Designing a minibinder for a WYL domain protein

The target is a WYL domain-containing protein from Psychrobacter sanguinis.

Target sequence: MILRLKINHIAAQHLTERPLSNDQTLEKLDEKNLLLTATVMNTVRLEDWLISMSHMSEVLEPVKLREMIIDRLTDGLNQYTK

Starting binder sequence: NNPNEGLSPGQRKRREELRLRLLGRLARLYRQLSEADDNGAGQAEIRKIFRQMHEVLDLEDKYLP

Predicted structure:
Amino acid sequence: MILRLKINHIAAQHLTERPLSNDQTLEKLDEKNLLLTATVMNTVRLEDWLISMSHMSEVLEPVKLREMIIDRLTDGLNQYTK
Amino acid sequence: NNPNEGLSPGQRKRREELRLRLLGRLARLYRQLSEADDNGAGQAEIRKIFRQMHEVLDLEDKYLP
Repeated sequence: MILRLKINHIAAQHLTERPLSNDQTLEKLDEKNLLLTATVMNTVRLEDWLISMSHMSEVLEPVKLREMIIDRLTDGLNQYTK
Repeated sequence: NNPNEGLSPGQRKRREELRLRLLGRLARLYRQLSEADDNGAGQAEIRKIFRQMHEVLDLEDKYLP
């Protein structure tokens, strides 16, 4: 799948040294954020990584992955807010 | 035979336990990274966090391919 991820600039700095894929690109969106584009497999490792850094990113595409991340975060939040 | 099912139940359990432990470590490192950025930390402190993240990712590549 082609991942499109809005990512905080400090987190993006890490990915220049350890890219997600051979075809990874990073494009500046604003002063604090970049757009990461990479062809990746939809694995448990990828989903866990996205959750681990969810305060520093937003999945834009694929929409199915974005919705899954939203669902996991919402389920977690609901444990605290009723 | 599905080659993706080559692990025993015990091996799968140990793999899952390792995965969750490394995920917890990685999540804490990303929290440290955002806090360091918010506090205006210098590049030396940021690089130290990156090195720890690389250690976690190397362990994942080795044991959780």

Nothing here is measured in a laboratory: all structures and effects on binding are computed predictions.

Design 1. The starting binder is our first reference. In its second helix, Phe50 rests against the target's Gln13 and His14, while Leu57 lies along target Arg18 and makes a backbone hydrogen bond with it. Do F50K and L57I together raise, lower or preserve binding? Prediction: They lower it sharply, leaving no reliable bound structure. Trading an aromatic ring for a charged lysine may be costly, though the two changes cannot be judged separately.

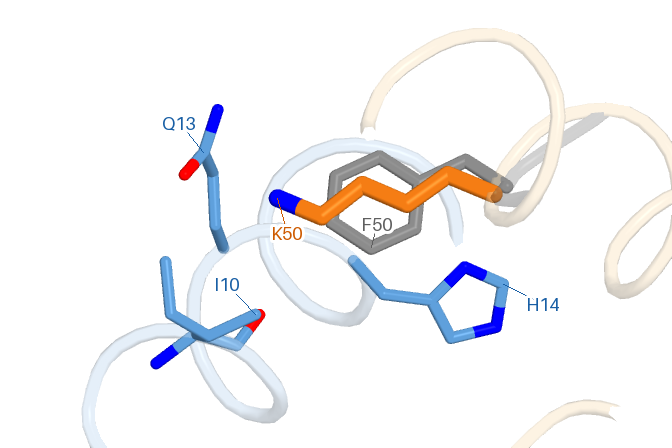
F50K, overlaid on the earlier pose near target Ile10, Gln13 and His14, with the old side chain gray, the new one orange and target residues blue. In every panel, a dashed line is a polar contact in that particular model; the text follows the consensus of the predictions, so the two can differ.

Design 2. Ala27, in the binder's first helix, touches target Ser52. Does the binder bind better with A27P? Prediction: No, far worse, and the model cannot place it with confidence. Proline lacks the backbone hydrogen that a helix relies on, so it probably distorts this one.

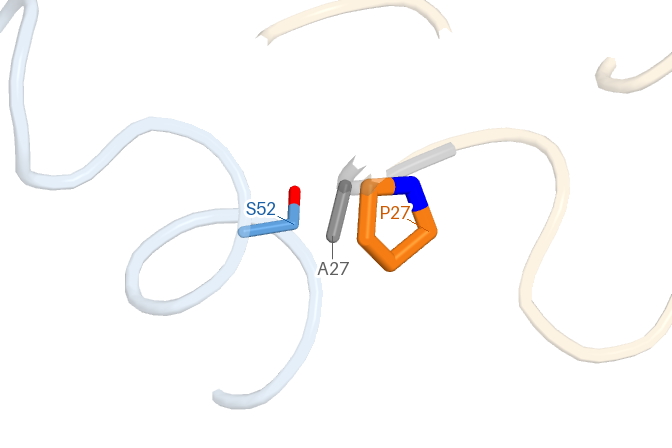
A27P beside target Ser52.

Design 3. Glu60, in the second helix, forms a salt bridge with target Arg45. Does E60Q help or harm binding? Prediction: It helps, and this design becomes the reference. Gln60 only grazes Arg45, and binder His54 loses contact with target Glu17, so the contacts do not explain the gain. Binder Asp61 already pairs with Arg45 in the starting design, which may make another acid unnecessary.

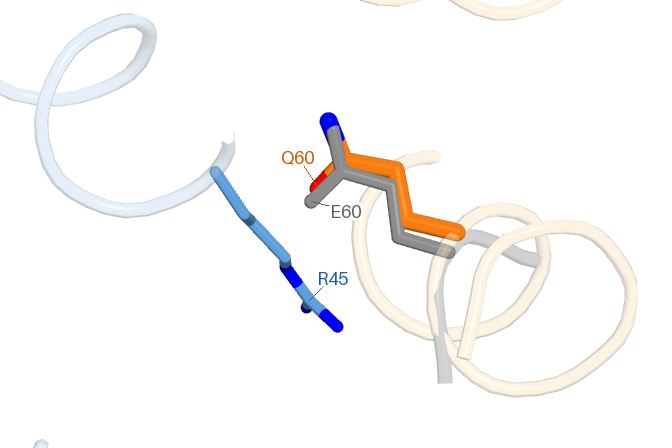
E60Q beside target Arg45.

Design 4. Tyr30, in the first helix, nestles among the target's Trp49, Ser52, Met53 and Met56, with a hydrogen bond to Trp49 and a backbone one to His55. Binder Phe50 covers target Gln13 and His14. Would Y30L with F50L leave binding unaffected? Prediction: No, binding would drop steeply, with no dependable complex. Leucine is hydrophobic but probably cannot replace a broad, flat ring at one or both sites.

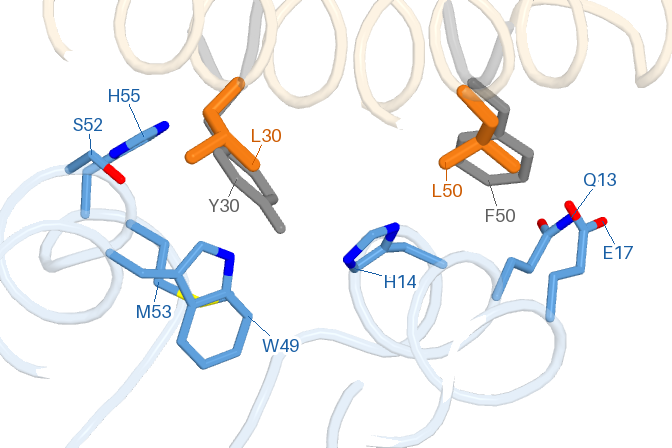
Y30L and F50L with target Gln13, His14, Trp49, Ser52, Met53 and His55.

Design 5. Binder Leu57 contacts target Arg18 through both packing and a backbone hydrogen bond. Is binding better after L57F, or not? Prediction: Better, yes, and the new reference keeps Phe57 along with Gln60. The ring reaches the target's His14 and Trp49 as well as Arg18, and binder Tyr30 gains a hydrogen bond to His14. In this setting, the larger side chain probably fills the space between those target residues more fully.

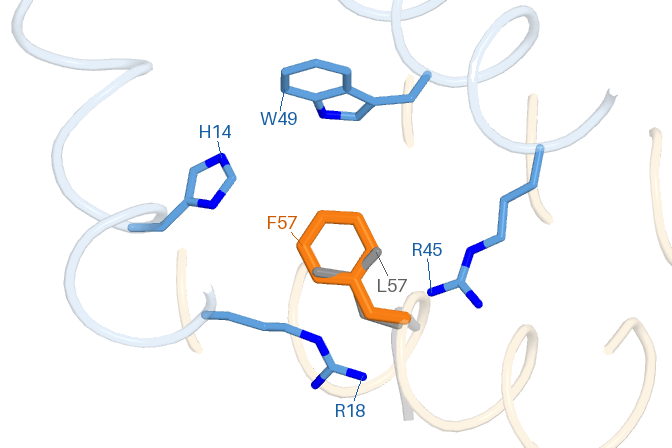
L57F among target His14, Arg18, Arg45 and Trp49.

Design 6. Binder Ala27 presents just a methyl group to target Ser52. How does A27I change affinity? Prediction: It probably leaves it unchanged, so the reference stands. Isoleucine meets the same serine and nothing more. There seems to be room for extra bulk, which suggests that proline's problem lies in the backbone.

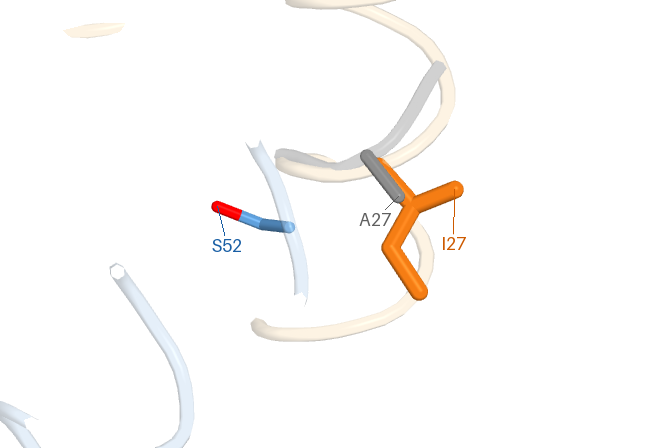
A27I beside target Ser52.

Design 7. Pro3 sits in a loop at the start of the binder, with no lasting target contact. Does P3S raise, lower or preserve binding? Prediction: It preserves it, and the reference stays. Serine also remains clear of the target, so this position probably has little influence on the interface.

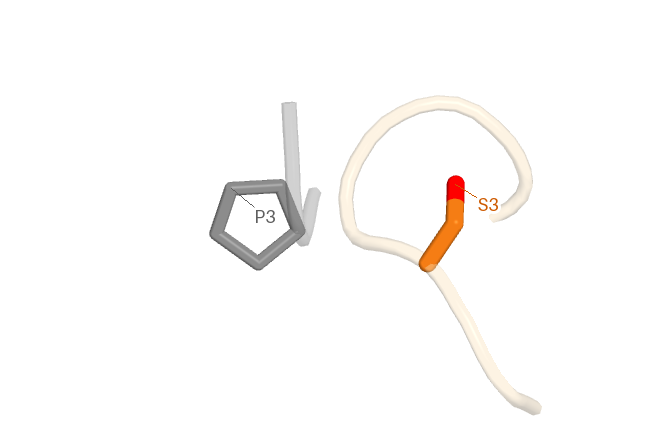
P3S, with no target residue close enough to draw.

Design 8. Binder Tyr30 now hydrogen-bonds to the target's His14, Trp49 and His55, while packing among Trp49, Ser52, Met53 and Met56. Does the binder bind better with Y30R? Prediction: No, much worse, and no credible bound arrangement emerges. Arginine can donate hydrogen bonds, but its flexible, charged side chain probably suits this largely nonpolar patch poorly.

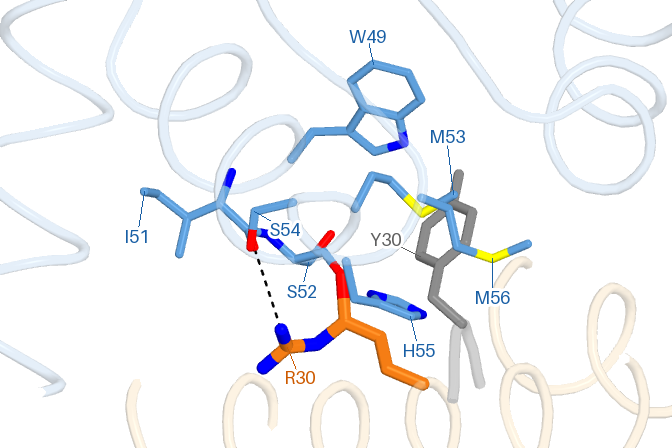
Y30R with target Trp49, Ser52, Met53, His55 and Met56.

Design 9. Arg47, in the second helix, makes a salt bridge with target Glu17. Does R47L help or harm binding? Prediction: It harms. Leucine finds no steady partner, and the binder's first helix loses its Leu33 contact with target Met56 and its Ser34 hydrogen bond to target His55. Engaging Glu17 from here probably takes both positive charge and reach.

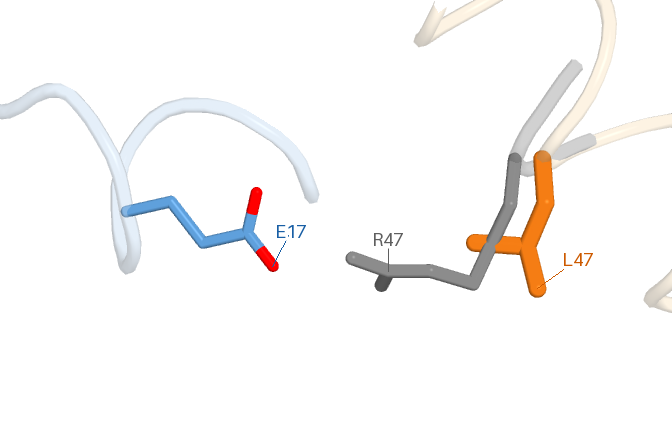
R47L beside target Glu17.

Design 10. Leu33, in the first helix, lies against the target's hydrophobic Ile10, Ala11 and Met56, and binder Arg47 pairs with target Glu17. Would L33E with R47K leave binding unaffected? Prediction: No, binding would fall a long way. Glu33 retains only Ile10, and Lys47 loses the salt bridge despite keeping the charge. An acid in a greasy patch and a shorter basic side chain are both plausible causes.

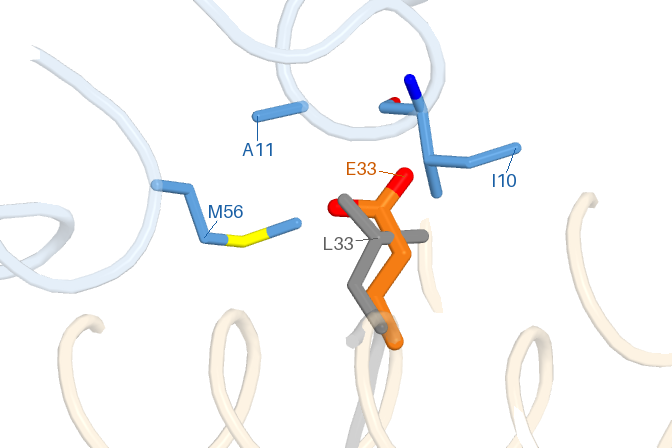
L33E with target Ile10, Ala11 and Met56.

Design 11. Asp58, in the second helix, forms a salt bridge with target Arg18. Is binding better after D58T, or not? Prediction: It is worse. Threonine makes no stable target contact, and binder Ser34 loses its hydrogen bond to target His55. The negative charge at position 58 likely helps secure Arg18.

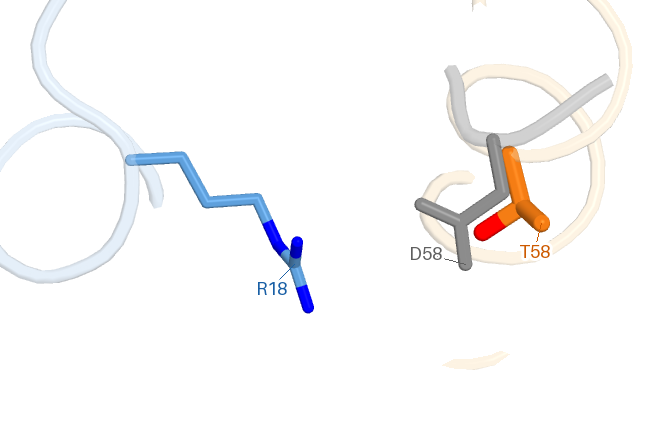
D58T beside target Arg18.

Design 12. Arg19, in the first helix, leans on target Val44 and forms a salt bridge with target Asp48. How does R19Q change affinity? Prediction: It probably lowers it. Glutamine still hydrogen-bonds to Asp48, but the charge pairing and the Val44 contact are gone. Arginine appears to do two jobs here, one with its charged tip and one with its long stem.

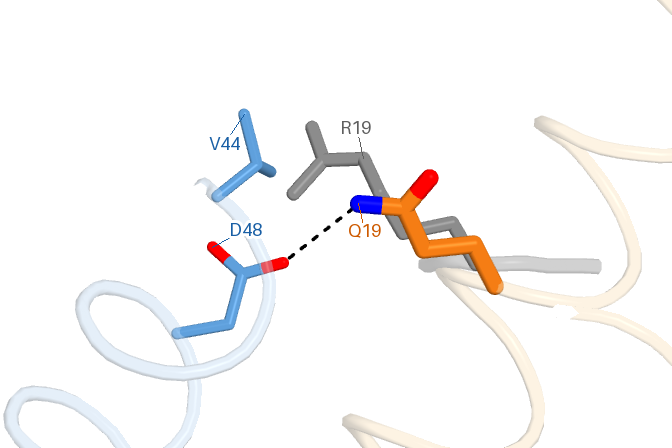
R19Q with target Val44 and Asp48.

Design 13. Ile46, in the second helix, touches target Ile10. Does I46L raise, lower or preserve binding? Prediction: It preserves it, so Ile46 stays in the reference. Leucine keeps the Ile10 contact, and a new hydrogen bond from binder His54 to target Glu17 brings no clear benefit. Either branched hydrophobic shape seems to serve.

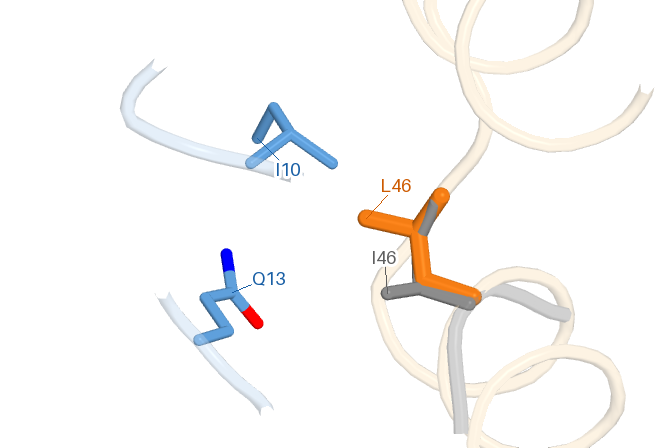
I46L with target Ile10 and Gln13.

Design 14. In the first helix, Leu26 rests on target Ser52, and Tyr30 occupies the patch around target Trp49, Met53 and Met56. Does the binder bind better with L26P and Y30K? Prediction: No, far worse, with no trustworthy placement on the target. Proline may bend the helix, and lysine gives up the ring's packing. Either could be enough.

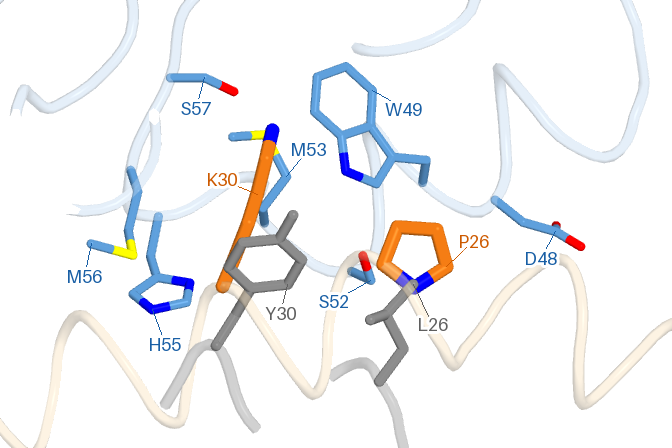
Y30K and L26P, overlaid on the earlier pose near target Asp48, Trp49, Ser52, Met53, His55 and Met56.

Design 15. In the second helix, Gln43 just brushes target Gln13, and Gln60 now lies against target Arg45. Do Q43N and Q60D together help or harm binding? Prediction: They harm it greatly. Asn43 loses touch with the target, while Asp60 gains a salt bridge to Arg45. The contacts do not account for so large a drop. It agrees with design 3 in disfavoring an acid at position 60, but Q43N could also be responsible.

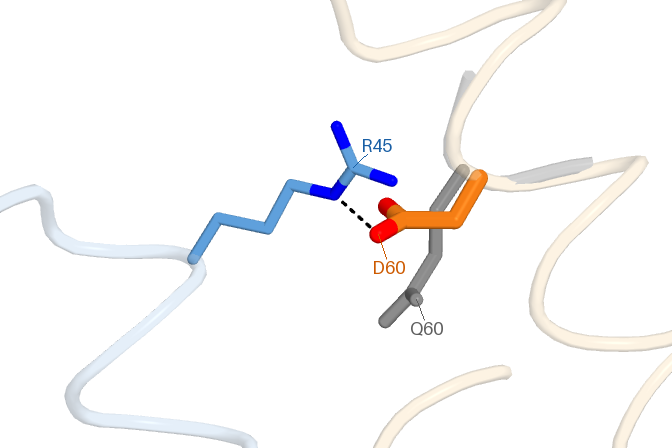
Q60D beside target Arg45.

Design 16. Also in the second helix, the binder's Met53 makes only faint contact with target His14, and its His54 sits against target Arg18. Would M53L with H54T leave binding unaffected? Prediction: No, binding would rise, and both changes enter the reference. Leu53 packs against His14, while Thr54 hydrogen-bonds to His14 and makes a backbone hydrogen bond with Arg18. Binder Phe50 gains a backbone hydrogen bond to His14, though Tyr30 loses its bond there. The pair probably seats the helix more snugly, but neither change can be credited alone.

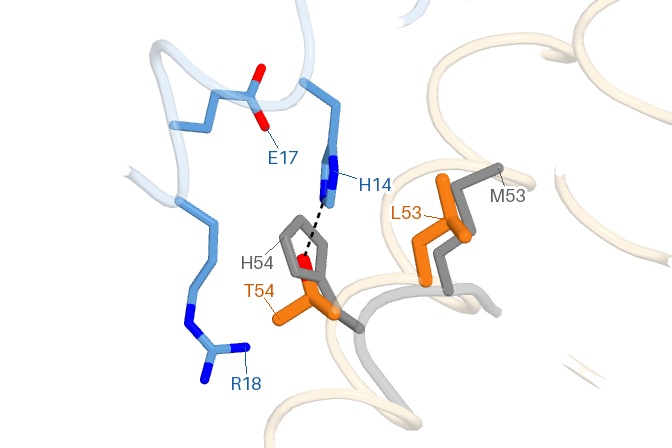
H54T and M53L with target His14, Glu17 and Arg18.

Design 17. Binder Leu33 still covers the target's Ile10, Ala11 and Met56. Is binding better after L33R, or not? Prediction: It is much worse. Arginine keeps Ile10 and hydrogen-bonds to target Gln13, but gives up Ala11 and Met56. Binder Tyr30, Arg31 and Ser34 all lose contacts with target His55. Taken with design 10, this suggests that the patch prefers a nonpolar side chain to either charge.

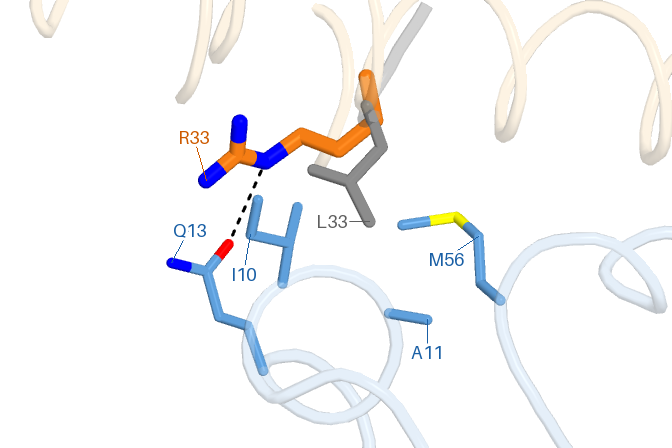
L33R with target Ile10, Ala11, Gln13 and Met56.

Design 18. Binder Leu53 touches target His14. Binder Phe57 spans the target's His14, Arg18 and Trp49 and has a backbone hydrogen bond with Arg45. How do L53I and F57L change affinity? Prediction: They probably leave it unchanged, and the reference holds. Ile53 keeps His14, while Leu57 retains only Arg18. The lost contacts cost surprisingly little given design 5, so the ring may matter less with these new neighbors at positions 53 and 54.

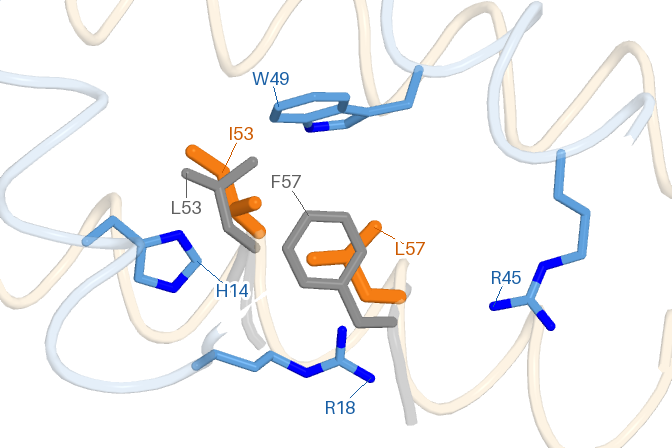
F57L and L53I with target His14, Arg18, Arg45 and Trp49.

Design 19. Binder Phe50 packs against target Gln13 and His14, with a backbone hydrogen bond to His14. Does F50Y raise, lower or preserve binding? Prediction: It lowers it. Tyrosine hydrogen-bonds to Gln13 and the backbone of target Ile10, but lets go of His14, and binder Gln43 loses its bond to Gln13. Accommodating the hydroxyl probably pulls the ring from a better position.

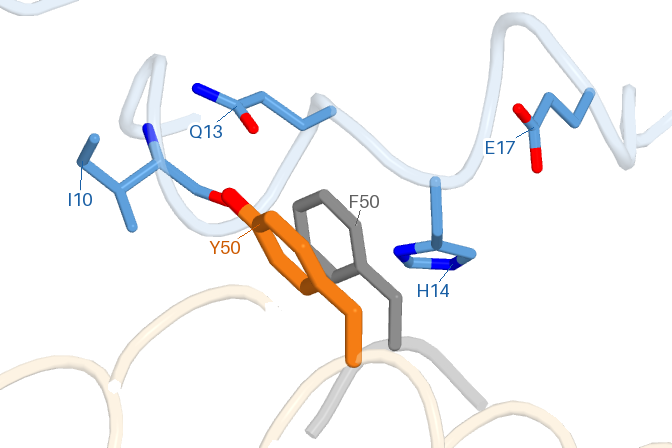
F50Y with target Ile10, Gln13, His14 and Glu17.

The best design overall is design 16, carrying E60Q, L57F, M53L and H54T. It is predicted to bind far better than the starting binder, with a confidently modelled interface.

Final binder sequence: NNPNEGLSPGQRKRREELRLRLLGRLARLYRQLSEADDNGAGQAEIRKIFRQLTEVFDLQDKYLP

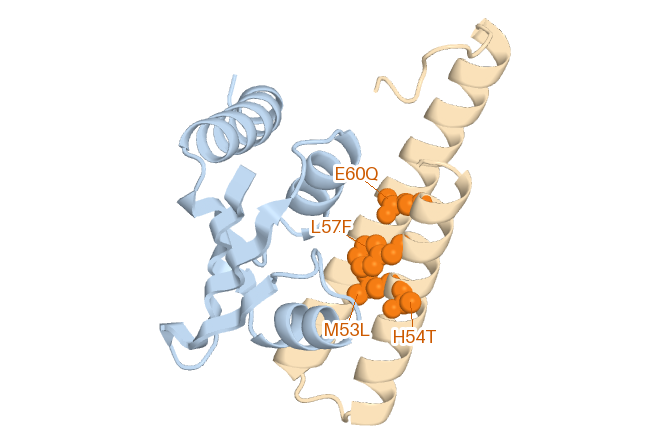
The final complex, with the target pale blue, the binder pale orange and side chains that differ from the start as orange spheres.

The predictions favor two unbroken binder helices with an aromatic and hydrophobic center: Tyr30 against the target's Trp49, Met53 and Met56, Leu33 against Ile10, Ala11 and Met56, and Phe50 against Gln13 and His14. Around target His14 and Arg18, they favor binder Leu53 and Thr54 as a pair, with Phe57, although Ile53 with Leu57 does about as well. Binder position 46 accepts isoleucine or leucine, and position 27 alanine or isoleucine.

Around that center, the predictions favor keeping three salt bridges: binder Arg19 to target Asp48, Arg47 to Glu17, and Asp58 to Arg18. Binder Asp61 also pairs with target Arg18 and Arg45, but its importance is untested. Beside it, neutral Gln60 is preferred to an acid. The things to avoid are proline within the first helix, charged side chains at binder positions 30 and 33, replacing Phe50 even with tyrosine, and assuming that an extra hydrogen bond or salt bridge must be an improvement.